# Reshaping a minibinder's interface with UPF0311 protein sce4896

The starting design was a three-helix minibinder of 64 residues, lying across the strands and loops of the bacterial UPF0311 protein sce4896. Every structure here was predicted, and every binding outcome was computed from those models rather than measured.

Target sequence: MSPPLIPLMTLEVAVDPPVTINPSSPGRRFIPIVGGTVAGGLEGRVLPGGDWQTIWADGRMEISAHYILDIAGHGTVEILSEGVRTGPPEVLAALGRGEAVDPGLYYFRTAIRMRTAAPGLLRLNAVLALSVGERLADRVRLTVYEIG

Starting design: AKRPEGMTVEQFGMYVLRERAEDFKPEEIDRELFEAHFDLKEAGVSKEERLRRLQELLERLRRR

Helix 1 ran along the target's His66, Tyr67 and Ile68, with salt bridges to its Arg45 and Glu78. Helix 2 covered target Phe30, Pro48, Gly49 and Trp52, while helix 3 followed the target from Asp16 to Ile21. Each variant carried replacements in the binder and was compared with the reference, the best design up to that point.

## Helix 1 and the outer contacts

V9F sharply lowered predicted affinity. Binder Val9 had rested against target Asp70, and the variant could not be placed reliably. An aromatic ring may have been too bulky for a spot that accommodated a small branched side chain.

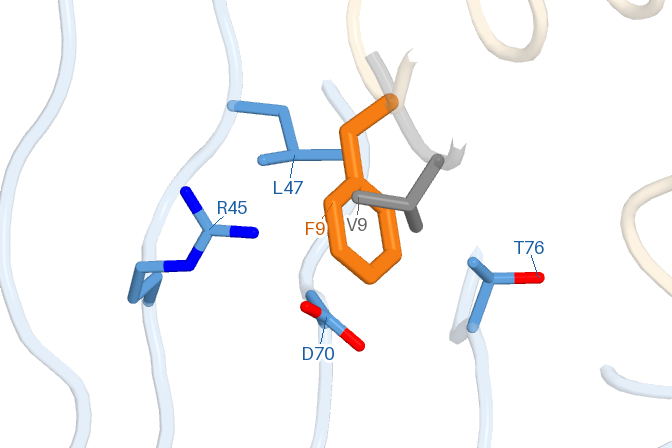
V9F overlaid on the reference pose, with the old side chain gray, the new one orange, and target Arg45, Leu47, Asp70 and Thr76 blue. Only one of the repeated predictions is pictured each time, with dashes for its possible hydrogen bonds; the discussion ignores those that don't recur across predictions.

L17K was expected to reduce affinity. The leucine had nestled against target His66, Tyr67 and Ile68, whereas the lysine variant had no dependable binding geometry. Burying a charge against this largely nonpolar patch was probably costly.

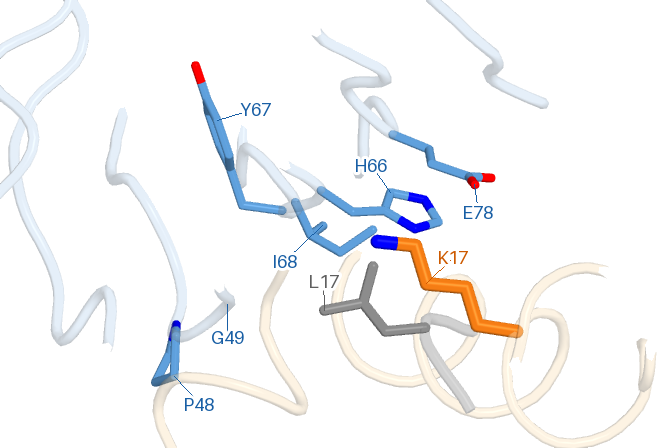
L17K overlaid on the reference pose, near target His66, Tyr67 and Ile68.

L58M, in helix 3, left predicted affinity about level. Methionine, also hydrophobic, kept the contact with target Ile21. Elsewhere, binder Arg20 stopped packing against target Glu78 and binder Glu27 lost its salt bridge to target Arg28, without evident net cost.

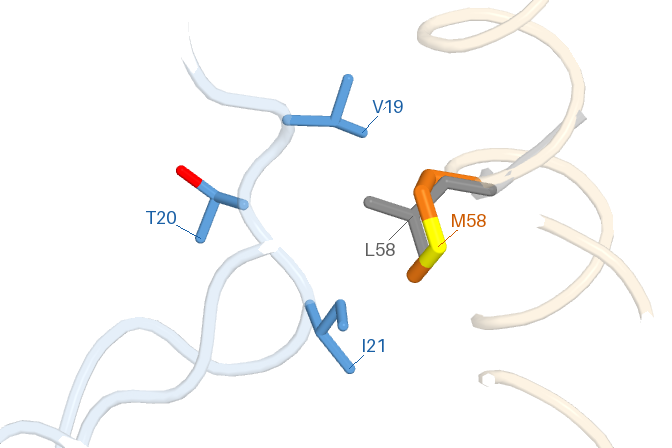
L58M beside target Val19, Thr20 and Ile21.

With F12T, K41V and R50V together, predicted affinity fell steeply. In the reference, Phe12 had met target Thr76, Lys41 had lain against target Val34 and Pro48, and Arg50 had paired with target Asp16. Shorter, uncharged side chains plausibly weakened these contacts, but the variant's placement was uncertain and no single replacement could be blamed.

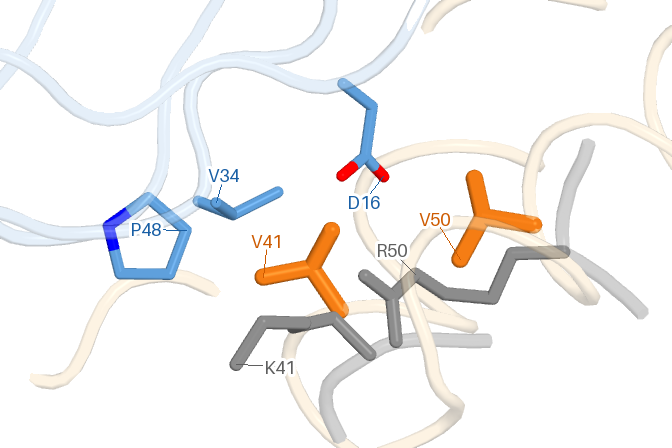
K41V and R50V overlaid on the reference pose, with target Asp16, Val34 and Pro48.

## The binder's loops and nearby helix positions

K25L was expected to enhance affinity greatly. Lys25, in the loop after helix 1, had made no lasting contact, but leucine settled against target Trp52, whose broad indole ring suits a nonpolar partner. Binder Lys47 also reached target Asp16. These gains apparently outweighed the loss of binder Glu27's salt bridge to target Arg28 and binder Leu33's contact with target Phe30. This variant became the reference.

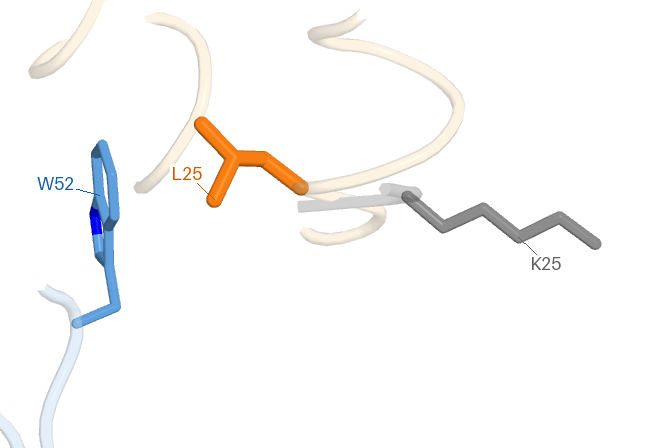
K25L beside target Trp52.

Predicted affinity rose with A1M, which was also carried forward. Both alanine and methionine only grazed target Ala117, so the contacts did not explain the gain.

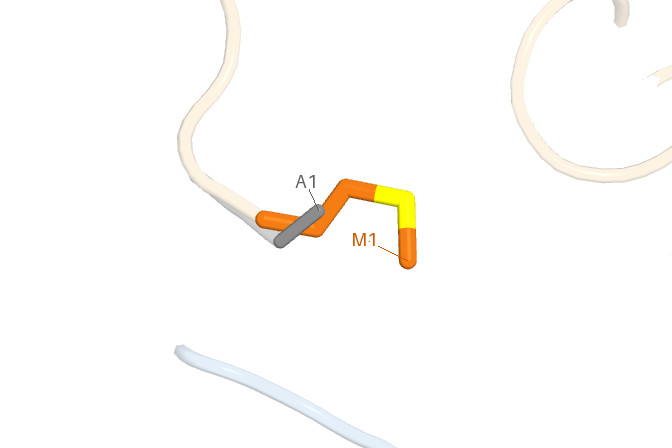
A1M, with no target residue near enough to be drawn.

F12A lowered predicted affinity. The phenylalanine ring had leaned on target Thr76, and alanine kept no stable contact. A methyl group was presumably too short to span the gap.

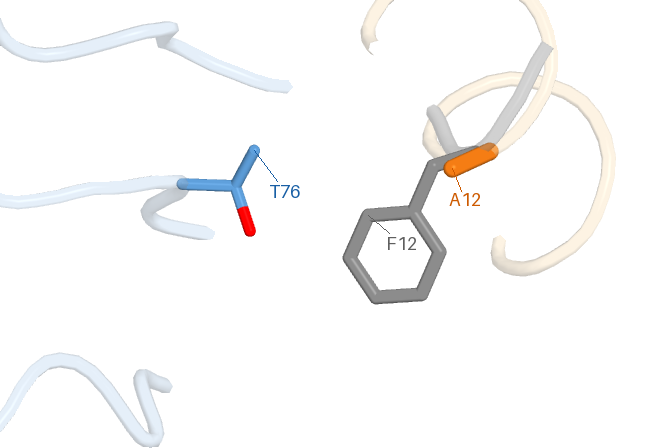
F12A beside target Thr76.

L25I caused a large fall in predicted affinity. Isoleucine still touched target Trp52, so a lost contact was not the explanation. Its branch lies closer to the backbone than leucine's, which may have strained the loop or worsened the fit against the ring.

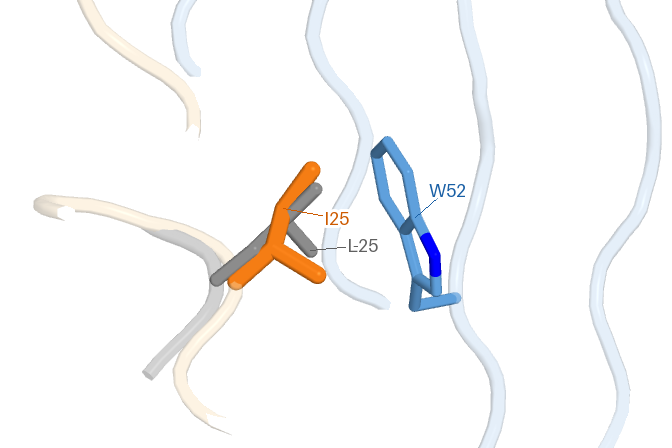
L25I beside target Trp52.

Combining E10R, V16A and F24Q was expected to reduce affinity severely, and no trustworthy arrangement emerged. Binder Glu10 had formed a salt bridge with target Arg45, which an arginine would tend to repel. Binder Val16 had touched target Ile68, and binder Phe24 had met target Trp52 and His66. Charge reversal, lost nonpolar surface or both could have been responsible.

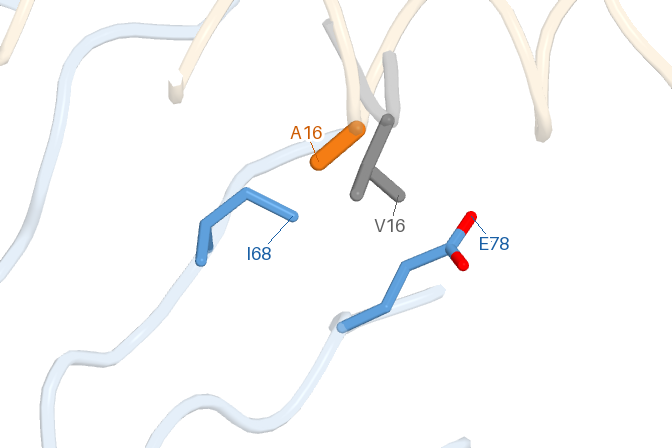
V16A with target Ile68 and Glu78.

## Across the three helices

L51S made little difference to predicted affinity and was not adopted. Leucine had sat against target Pro17, while serine merely brushed that residue and neighbouring Asp16. This hydrophobic contact from helix 3 seemed to contribute little.

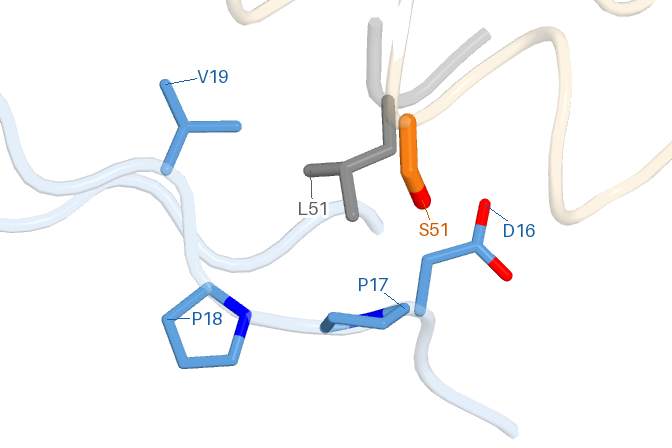
L51S near target Asp16, Pro17, Pro18 and Val19.

Predicted affinity dropped sharply with R20F. Arginine had both packed against target Glu78 and formed a salt bridge with it, despite the nearby positive charge of target Arg115. Phenylalanine found no consistent partner, suggesting that the pairing was worth more than any relief from repulsion.

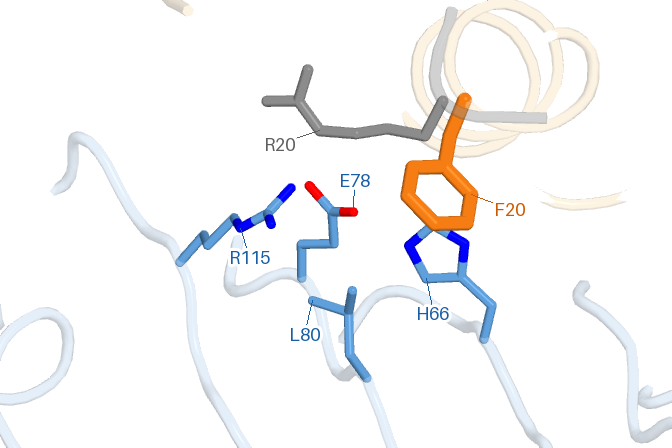
R20F with target His66, Glu78, Leu80 and Arg115.

The variant with L17V, L25P and D30M had far lower predicted affinity, and its position on the target was unresolved. Binder Leu17 had contacted target His66, Tyr67 and Ile68. Binder Leu25 and Asp30 had both touched target Trp52, with the aspartate also bridging to target Arg28. Valine's shorter reach, proline's constrained backbone and methionine's lack of charge were all possible causes.

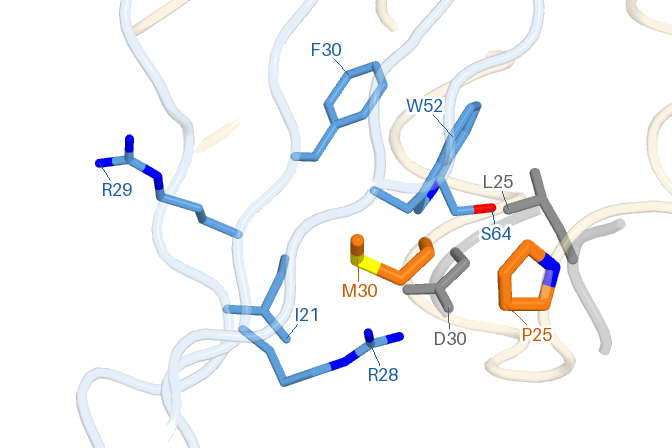
D30M and L25P overlaid on the reference pose, near target Arg28, Phe30 and Trp52.

F34L, K41I and L51S together raised predicted affinity substantially, giving a new reference. Binder Phe34 had contacted target Phe30, Gly49 and Trp52, of which leucine kept only Trp52. Binder Ile41 just skimmed target Val34, where lysine had packed, and Ser51 similarly loosened the contact with target Pro17. Meanwhile, binder Val16 reached target Glu78 and binder Leu33 regained target Phe30. Trimming side chains may have let the helices seat better. L51S alone had been neutral, pointing to the other replacements or to the combination.

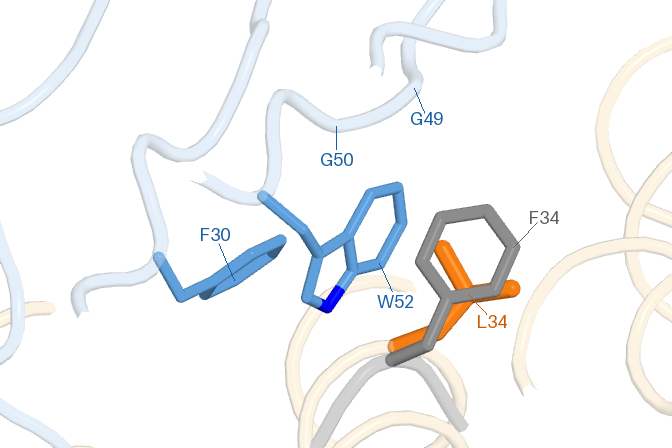
F34L with target Phe30, Gly49, Gly50 and Trp52.

With F12Y, predicted affinity was essentially unchanged, and the reference stood. Tyrosine preserved the contact with target Thr76, and binder Met14 picked up target Pro48. Set beside F12A, this suggested that the ring was useful and the added hydroxyl simply tolerated.

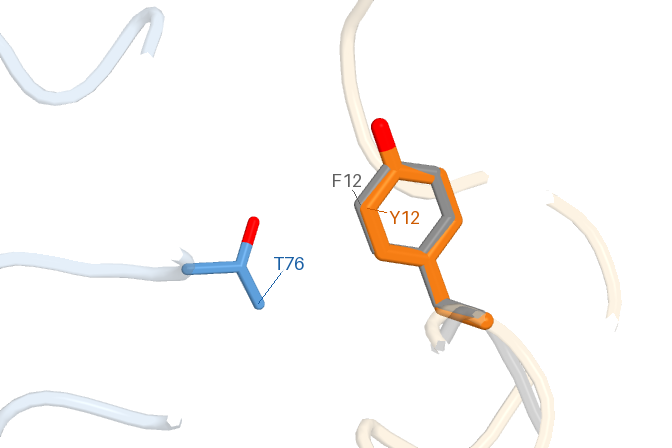
F12Y beside target Thr76.

H37Y, F38I and K47F were jointly expected to reduce affinity greatly. Like the histidine, binder Tyr37 lay against target Phe30 and Pro32 and hydrogen-bonded to the backbone of target Ile33, but the bond to target Gly49 disappeared. Binder Ile38 lost the phenylalanine's hold on target Pro48 and Gly49, and binder Leu58 left target Ile21. New contacts, from binder Phe47 to target Pro17 and binder Arg20 to target His66, did not compensate. The losses around Gly49 were a plausible cause, although no replacement was tested alone.

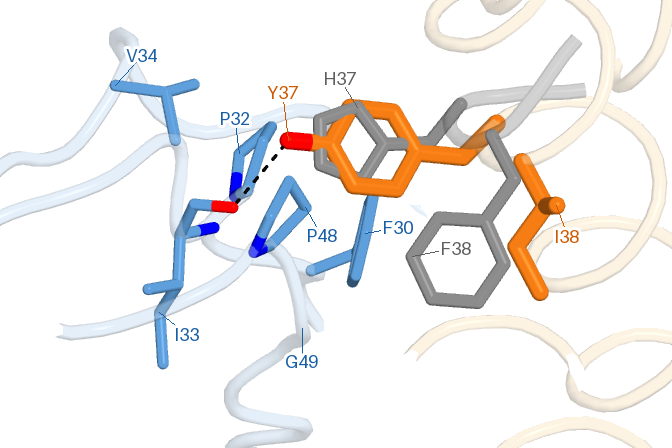
H37Y and F38I with target Phe30, Pro32, Ile33, Pro48 and Gly49.

L54M held predicted affinity roughly steady and was not kept. Methionine retained target Val19 and also reached target Phe30, while binder Ile41 closed on target Val34 and Pro48, and binder Ser51 on target Pro17. The extra packing brought no clear benefit, perhaps because ordering a flexible methionine has its own cost.

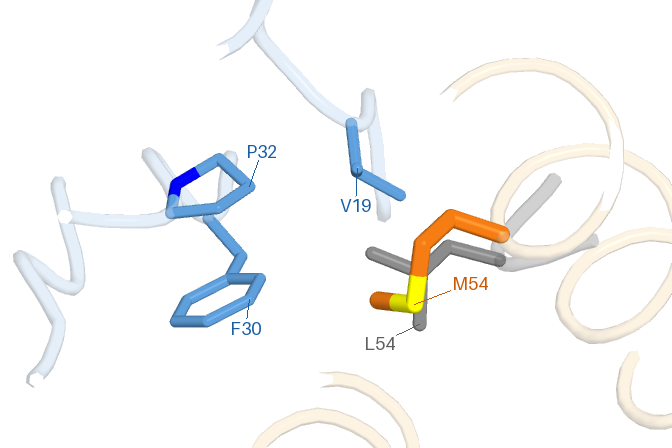
L54M with target Val19, Phe30 and Pro32.

## The interface as a whole

The best design carried A1M, K25L, F34L, K41I and L51S, and its predicted affinity was far above that of the start.

Final design: MKRPEGMTVEQFGMYVLRERAEDFLPEEIDRELLEAHFDLIEAGVSKEERSRRLQELLERLRRR

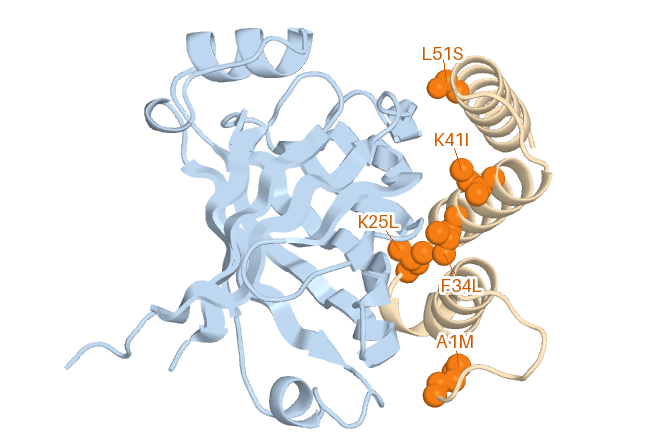
The final complex, with the target pale blue, the binder pale orange and the side chains that differ from the start as orange spheres.

On helix 1, the predictions favored a compact Val9, an aromatic ring at position 12, a nonpolar Leu17 against target His66 to Ile68, and Arg20 paired with target Glu78. In the following loop, they favored leucine at position 25 against target Trp52, strongly preferring it to lysine or isoleucine.

The evidence on helix 2 came from combined replacements. It supported Leu34 and Ile41 alongside helix 3's Ser51, and keeping Asp30 opposite target Arg28, His37 hydrogen-bonded to the target backbone, and Phe38 over target Pro48 and Gly49. Helix 3 seemed more forgiving, accepting serine at position 51 and methionine at 54 or 58.

The predictions argued against a bulky ring at binder position 9, a very short side chain at 12, a positive charge at 17 and loss of the salt bridge at 20. Overall, they favored well-fitted nonpolar side chains and matched polar partners over simply adding contact.